# Nanobody variants against ribosomal silencing factor RsfS

The target is ribosomal silencing factor RsfS: MTATQHARDILQIAAAAADARSGTDIVALDVSGPLPLTDAFLLVSGRVERTVIAIASEVEDRLNEAGIRTLRREGKSEGRWVLLDFGDLVVHVFHEEDRMYYGLERLWKDCPVLPVAVPEHAE

The starting nanobody, numbered sequentially along its chain: QLQLVESGGGLVQAGGSLRLSCTASGSVYQMGWFRQGPGKEREFVASIYWDGGSTYYVDSVKGRFTISRDNAKNTLYLQMNSLKSEDTAVYYCAASELRGPIWTSHWGKGTRVTVSS

Computed backbone of the complex, before any changes:
């Protein structure tokens, strides 16, 4: 199974939003094989709790403006792991320490990586 | 280990109705129905989130099937009305289970629905 084009379009909006708020280690995974009720995960890290919260807010705002409703939100008040579920796409925003602790890329290592375009930084 | 047990399948005449049930042995996040018709790939039918408010259907069943859940009983339902021969399939319950950021999926064994003309 592969992620739908709708999930990929949503992914691009979310990835751009995360990057705009200093998100790092932005990785998209096609999880539609092992998770039949979900197409894609987007994983994002933030350096500190307030950055995690800001990333999550930006992602939600940009997707809601594009007409994509948030179906479930968890963890935003603490800023360590924030779950945003939009249906076909689930966004995980981690404090970078928690990103390393959970290691979701290793858990999902057999899932295809989905391309996302974010601007190159620096110059 | 989480278990999903379907029931409610059977033989029904075209135009008739059936109600499928799927009971989970513990709490689950998303639940949904898939089906596999003779000689076909397994296909998505309907899904519902834990809060019962967000539902999704494949176009071919919209207006005829209604998905619902009773979280107190850990039970998922599919009310199938206006059944057509094309709805003949084994219907499978699927669920996602969450432990923080870690997600797993589970499948039932299926229940057979046969729609005769």
């Amino acid at each position: 199974m592969t992620a739908t084009q709708h999930a990929r379009d949503i992914l691009q909006i979310a990835a751009a939003a995360a990057d705009a708020r200093s998100g790092t280690d932005i990785v998209a995974l096609d999880v539609s094989g092992p998770l039949p009720l979900t197409d894609a995960f987007l994983l994002v890290s933030g350096r500190v709790e307030r950055t995690v919260i800001a990333i999550a807010s930006e992602v939600e705002d940009r997707l809601n403006e594009a007409g994509i409703r948030t179906l479930r939100r968890e963890g935003k008040s603490e800023g360590r792991w924030v779950l945003l579920d939009f249906g076909d796409l689930v966004v995980h925003v981690f404090h970078e320490e928690d990103r390393m602790y959970y290691g979701l890329e290793r858990l999902w290592k057999d899932c295809p990586v989905l391309p996302v375009a974010v601007p190159e930084h620096a110059e | 280990q989480l278990q999903l047990v379907e029931s409610g399948g059977g033989l029904v005449q075209a135009g008739g109705s059936l109600r499928l049930s799927c009971t989970a042995s513990g709490s689950v996040y998303q639940m949904g129905w898939f089906r596999q018709g003779p000689g076909k790939e397994r296909e998505f039918v309907a899904s519902i989130y834990w809060d019962g408010g967000s539902t999704y259907y494949v176009d071919s069943v919209k207006g005829r099937f209604t998905i619902s859940r009773d979280n107190a009983k850990n039970t998922l339902y599919l009310q199938m009305n206006s059944l057509k021969s094309e709805d003949t399939a084994v219907y499978y319950c699927a669920a996602s289970e969450l432990r923080g950021p870690i997600w797993t999926s589970h499948w039932g064994k299926g229940t057979r629905v046969t729609v005769s003309s």

All structures and binding outcomes here are computed predictions, and none is a laboratory measurement.

Step 1. Binder W103 rests against target L35, F41, L83 and V90. What does W103->I do? Prediction: Binding is reduced, and the starting design stays. The variant cannot be placed on the target with confidence. Isoleucine may be too short and stiffly branched to cover this hydrophobic patch.

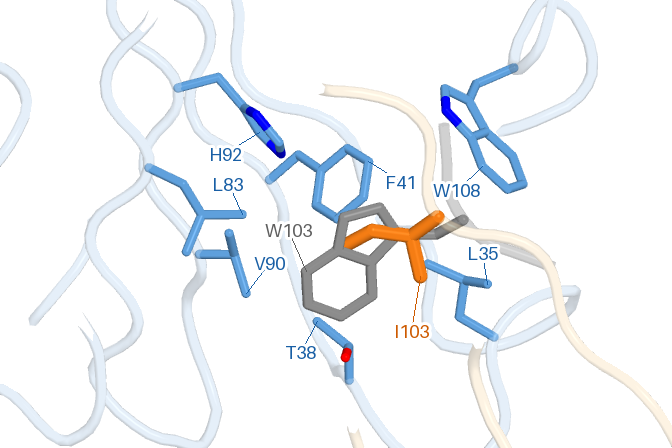
W103->I beside target L35, F41, L83 and V90, with the old side chain gray, the new one orange and target residues blue. Here and below, any dashes link polar atoms that lie close in one sampled model; the text counts only contacts that most of the models share.

Step 2. Binder P101 sits against the target's aromatic W81, F94 and Y102. How does P101->G fare? Prediction: There is a large predicted loss, with no reliable binding pose. Glycine removes both the ring's contact surface and its restraint on the backbone, and either could matter.

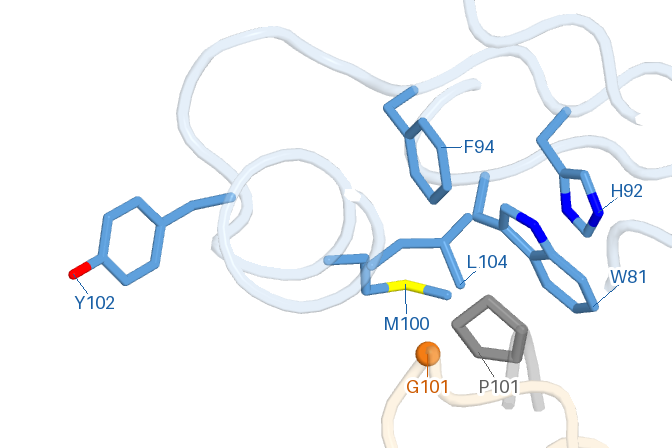
P101->G among target W81, F94 and Y102.

Step 3. What about W103->L, replacing the binder tryptophan that covers target L35, F41, L83 and V90? Prediction: This variant is predicted to bind far worse than the starting design, and its placement is uncertain. Together with step 1, this suggests that the patch needs suitable reach or shape as well as hydrophobicity.

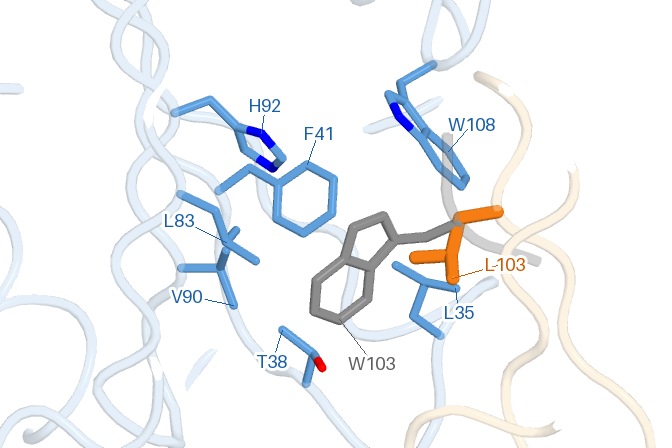
W103->L, laid onto the earlier design's pose, near target L35, F41, L83 and V90.

Step 4. Binder D51 makes no consistent contact with the target. What follows from D51->E? Prediction: Predicted affinity is much higher, and this becomes the best design so far. E51 now lies against target R72, and binder Y29 picks up target L83. The extra methylene probably brings the negative charge within reach of the positive arginine.

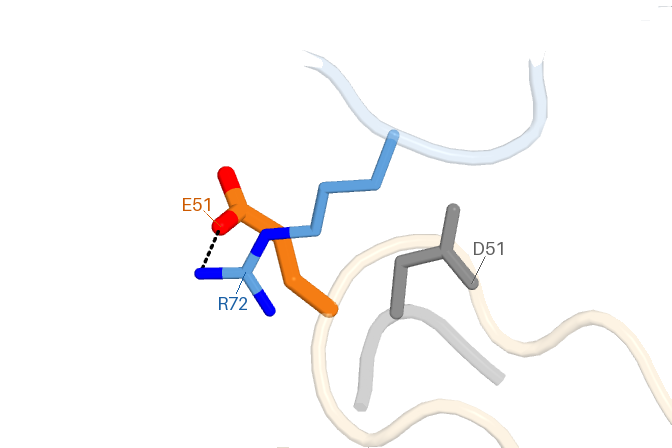
D51->E and target R72.

Step 5. Binder Y29 contacts target R72, L83 and D85, hydrogen-bonding to the last. Binder S54 grazes target R69, while binder S105 touches target P36 and hydrogen-bonds to the backbone of target P34. What do Y29->T, S54->L and S105->G do together? Prediction: Binding is greatly reduced in the model, and no dependable pose emerges. Removing two hydrogen-bonding side chains is a plausible cause, but the three changes cannot be judged separately.

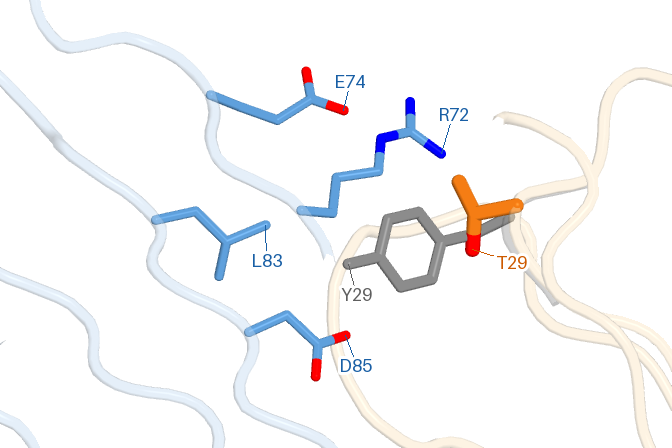
Y29->T, overlaid on the earlier design's pose, with target R72, E74, L83 and D85.

Step 6. Binder A94 only brushes target L37, and binder L98 only brushes target W81 and L83. How does A94->V with L98->I compare? Prediction: Predicted binding is improved, and both changes carry forward. V94 now presses on target L37, while I98 makes just faint contact with target E74 and L83. Binder Q30 gains a hydrogen bond to the target L37 backbone, though binder Y29 leaves target L83 and binder F34 leaves target L37. Valine filling space beside L37 is a reasonable explanation, although it is not tested alone.

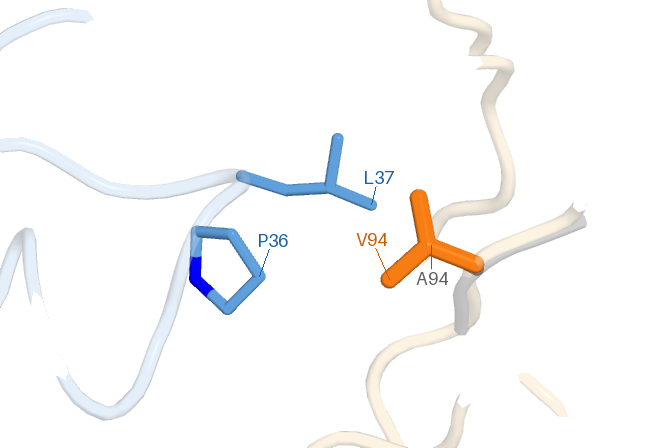
A94->V beside target P36 and L37.

Step 7. Binder G32 is in slight contact with target L37. What happens with G32->N? Prediction: Predicted affinity is far lower, and the complex has no trustworthy pose. There may be no room for a side chain here, especially a polar amide next to a leucine.

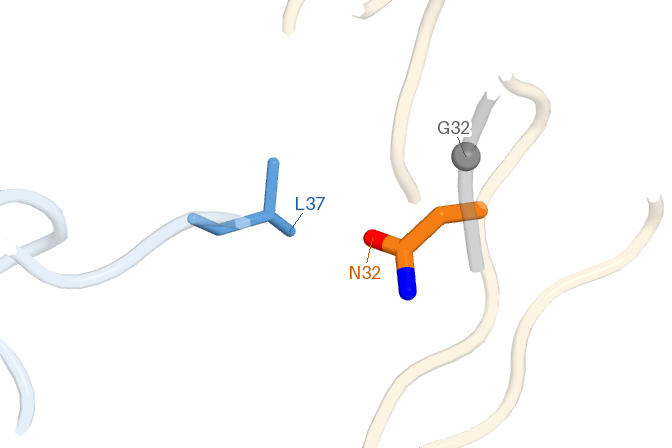
G32->N and target L37.

Step 8. Binder S96 grazes target L37, binder I98 grazes target E74 and L83, and binder W103 covers target L35, F41, L83, V90 and H92. What comes of S96->L, I98->L and W103->M? Prediction: They give a predicted gain, making this the best design so far. L96 settles against target L37, the restored L98 against target E74 and L83, and M103 against just target L35 and F41. Binder Y29 adds a backbone hydrogen bond to target R72 and contact with target D85, and binder F34 regains target L37. Binder Q30 loses its hydrogen bond to that leucine, and binder I102 loses target Y102. Closer packing at 96 and 98 may offset the smaller residue at 103, where flexible, unbranched methionine might fit as isoleucine and leucine cannot. No single change can take the credit.

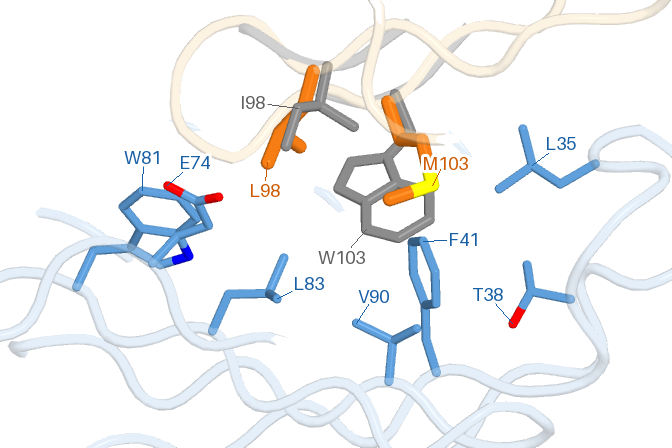
W103->M and I98->L with target L35, F41, E74, L83 and V90.

Step 9. Binder P101 still meets target W81, F94 and Y102. What is the effect of P101->L? Prediction: The variant is predicted to bind worse. L101 keeps target W81 but trades F94 and Y102 for target E74 and L83, and binder Y29 loses its backbone hydrogen bond to target R72. Leucine seems unable to sit in the aromatic cluster as proline does.

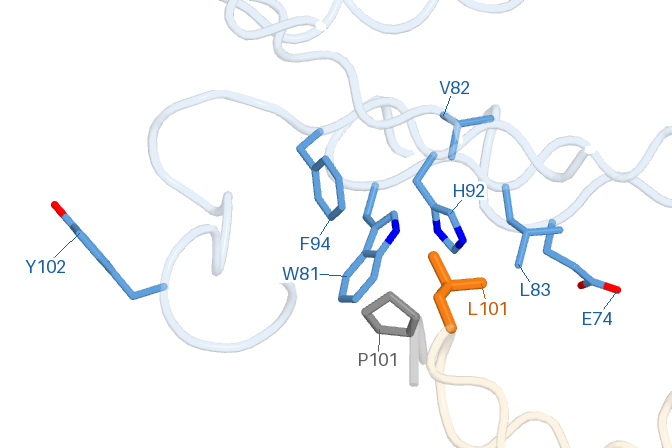
P101->L with target E74, W81, L83, F94 and Y102.

Step 10. Binder Y49 lies along target L71, R72 and D85 and hydrogen-bonds to D85. Binder E51 forms a salt bridge with target R72, though it is also near the like charge of target E74. How do Y49->M and E51->T fare? Prediction: Computed affinity is lower. M49 keeps only target R72, which T51 touches and hydrogen-bonds to. Binder Y29 and L98 gain target L83 and W81, respectively, but this probably does not repay the lost salt bridge and tyrosine hydrogen bond.

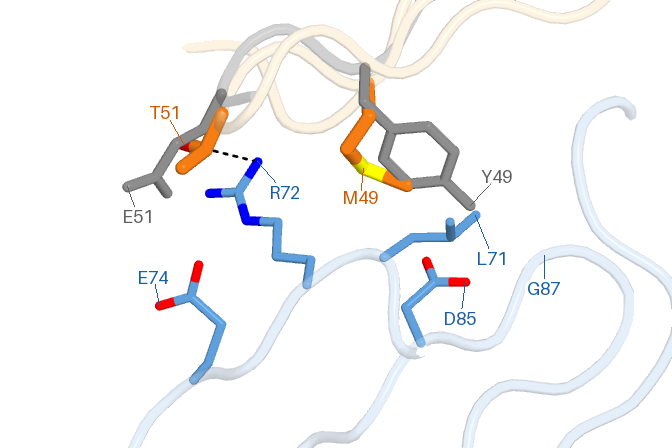
Y49->M and E51->T near target L71, R72, E74 and D85.

Step 11. Binder S54 skims target R69 and L71. What does S54->I do? Prediction: Predicted binding is essentially unchanged, so serine stays. I54 does rest on target L71, but this added hydrophobic contact appears to be worth little.

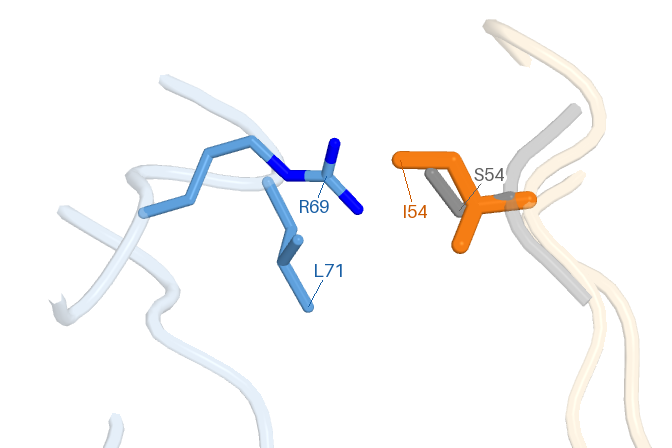
S54->I beside target R69 and L71.

Step 12. Binder G100 scarcely reaches target W81. What results from G100->L? Prediction: The predicted loss is large. L100 lies against target W81 and binder P101 gains target L104, so the contacts do not explain it. The loop may need a backbone conformation that glycine adopts more easily than other residues.

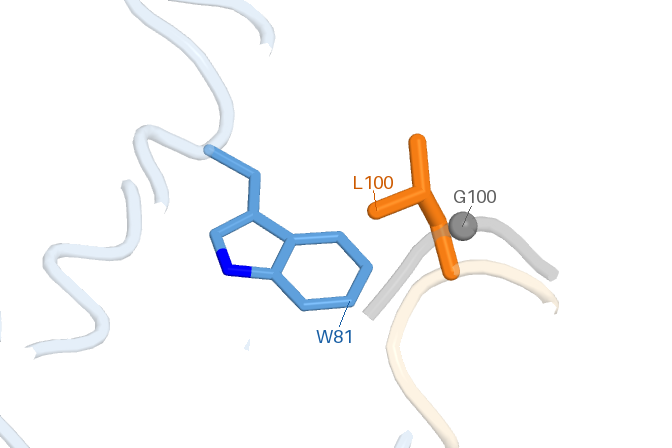
G100->L and target W81.

Step 13. Binder V94 contacts target P36 and L37, and binder P101 contacts target W81, F94 and Y102. What about V94->M with P101->V? Prediction: Modelled binding is reduced. Both new residues keep the same partners, while binder S47 gains target L37 and binder M103 loses target F41. Crowding by methionine or a looser loop without proline could be responsible, and this step does not distinguish them.

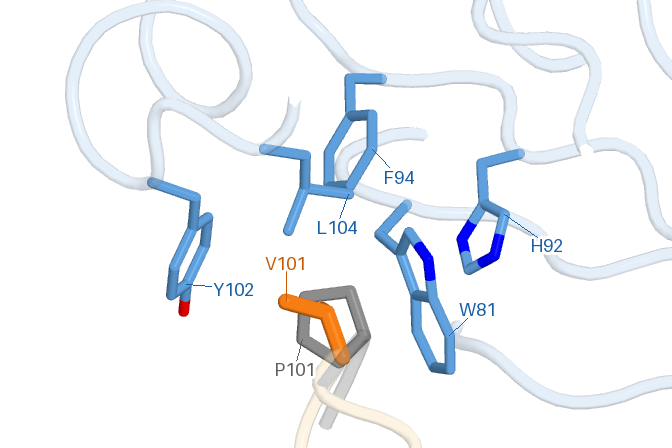
P101->V among target W81, F94 and Y102.

Step 14. Binder P101 faces the rings of target W81, F94 and Y102. How does P101->F compare? Prediction: Predicted affinity is lower. F101 keeps those partners and adds target L104, while binder L96 and L98 gain target L35 and W81, respectively. Contacts alone do not account for the result. Every variant lacking this proline fares worse, which suggests that its hold on the loop's shape matters.

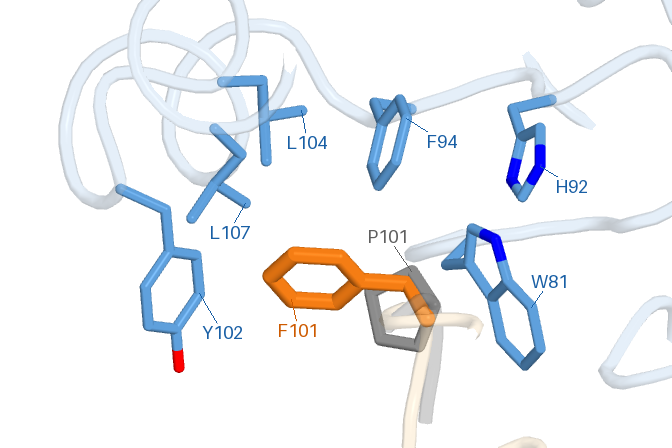
P101->F with target W81, F94, Y102 and L104.

Step 15. Binder G100 has only its glancing contact with target W81. What does G100->H do? Prediction: It is expected to bind worse than the best design so far. H100 leans on target W81, and binder L96 and L98 again reach target L35 and W81. As with leucine, added contact accompanies a loss, consistent with a backbone preference for glycine.

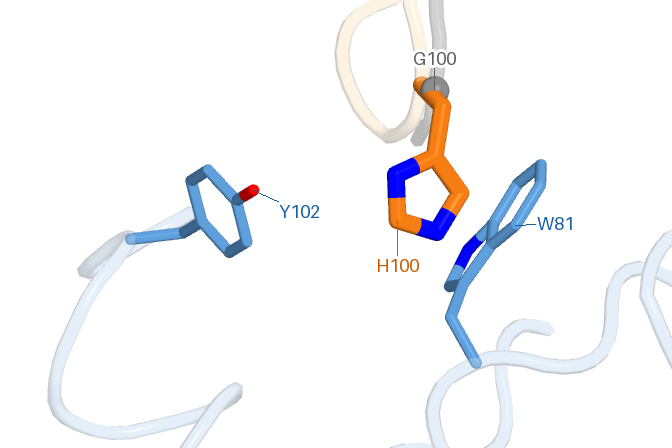
G100->H near target W81 and Y102.

Step 16. Binder Q30 rests on target L37, and binder E51 is salt-bridged to target R72. What follows from Q30->N and E51->S? Prediction: Predicted binding is sharply reduced. N30 only brushes target L37 and D85, and S51 has no lasting contact. Binder Y29 and Y49 lose their respective hydrogen bonds to target R72 and D85, and binder F34 leaves target L37. Binder Y49 gains target G87 and binder W50 gains target R72. The shorter side chains probably fall short of their partners, which agrees with step 4, though neither change is isolated here.

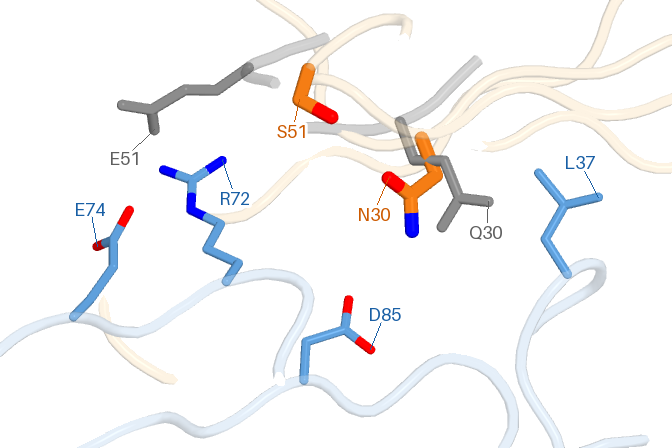
E51->S and Q30->N with target L37, R72, E74 and D85.

Step 17. Binder Q30 touches target L37, while binder S105 touches target P36 and hydrogen-bonds to the target P34 backbone. How do Q30->R and S105->D fare? Prediction: Predicted affinity is about the same, and neither change is kept. R30 stays against target L37 and hydrogen-bonds to its backbone. D105 contacts target L35 and P36 without serine's hydrogen bond, and binder L96 gains target P36. The gains and losses may cancel, or both positions may be tolerant.

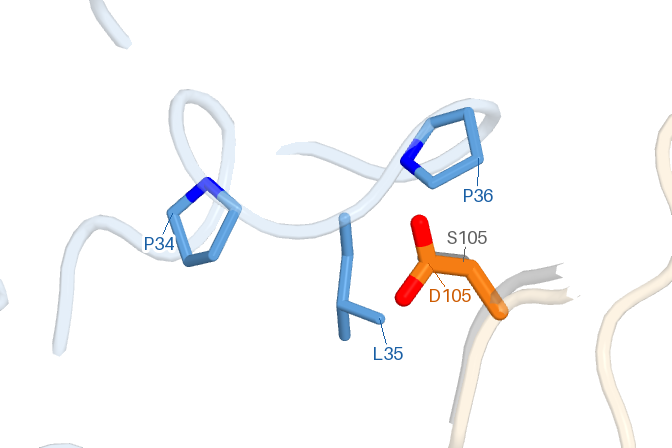
S105->D beside target P34, L35 and P36.

Step 18. Binder Y29 lies against target R72 and D85, with a backbone hydrogen bond to the first and a hydrogen bond to the second. What is the effect of Y29->L? Prediction: The result is a predicted loss. L29 still touches target R72, but both hydrogen bonds go, and binder Y56 leaves target L71. Binder L96, L98 and M103 gain target P36, W81 and V90, respectively. That packing apparently cannot replace tyrosine's reach and hydroxyl group.

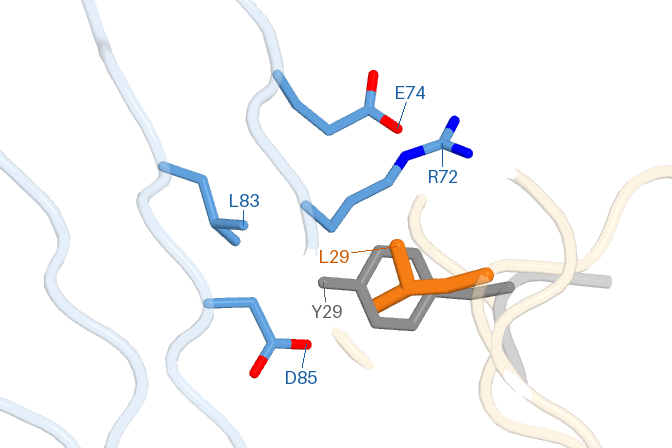
Y29->L near target R72, E74, L83 and D85.

Step 19. Binder Y56 sits against target L71. What happens with Y56->L? Prediction: Computed binding is roughly unchanged, so tyrosine stays. L56 has no regular contact with the target, suggesting that this position contributes little.

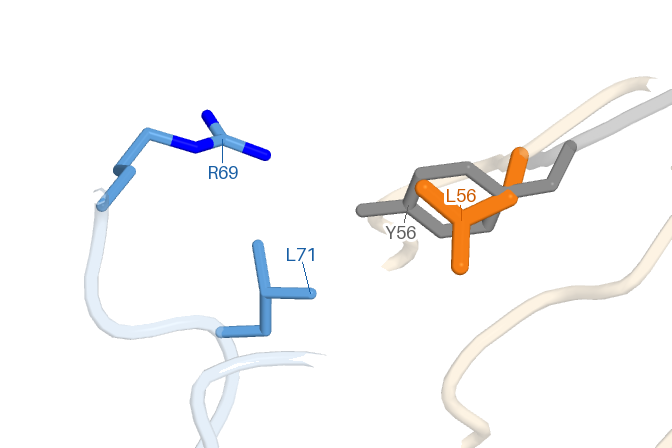
Y56->L with target R69 and L71.

The best design overall comes from step 8. It carries D51->E, A94->V, S96->L and W103->M, has a confidently modelled interface, and is predicted to bind far better than the start.

Its sequence: QLQLVESGGGLVQAGGSLRLSCTASGSVYQMGWFRQGPGKEREFVASIYWEGGSTYYVDSVKGRFTISRDNAKNTLYLQMNSLKSEDTAVYYCVALELRGPIMTSHWGKGTRVTVSS

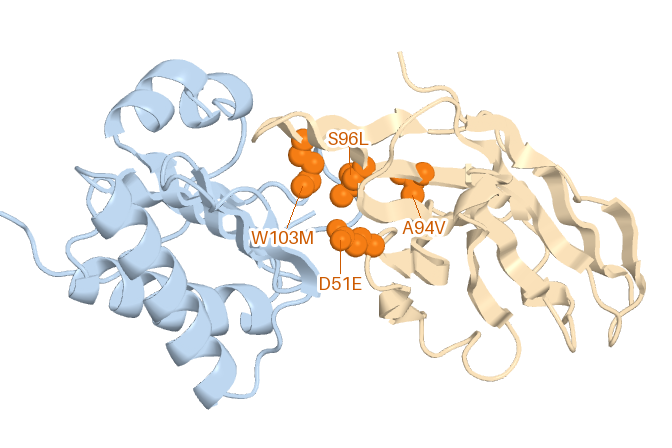
The final complex, with the target pale blue, the binder pale orange and side chains that differ from the start as orange spheres.

Against RsfS, the predictions favor hydrophobic cover for the target loop at L35, P36 and L37. Binder F34, F44, V94, L96 and W107 supply it, helped by Q30 and a hydrogen bond from S105. Nearby, binder L98 meets target E74 and L83, and binder position 103 meets target L35 and F41, accepting tryptophan or, alongside leucines at 96 and 98, methionine.

Around target R72 and D85, they favor polar groups with enough reach: glutamate at binder position 51 for the salt bridge, and tyrosines at 29 and 49 for hydrogen bonds. At target W81, F94 and Y102, they favor the binder's compact G100 and P101.

The predictions argue against replacing that glycine or proline, even for more contact, and against asparagine at binder position 32, leucine or isoleucine at 103, and short side chains at 51. Binder positions 54 and 56 appear to leave more freedom.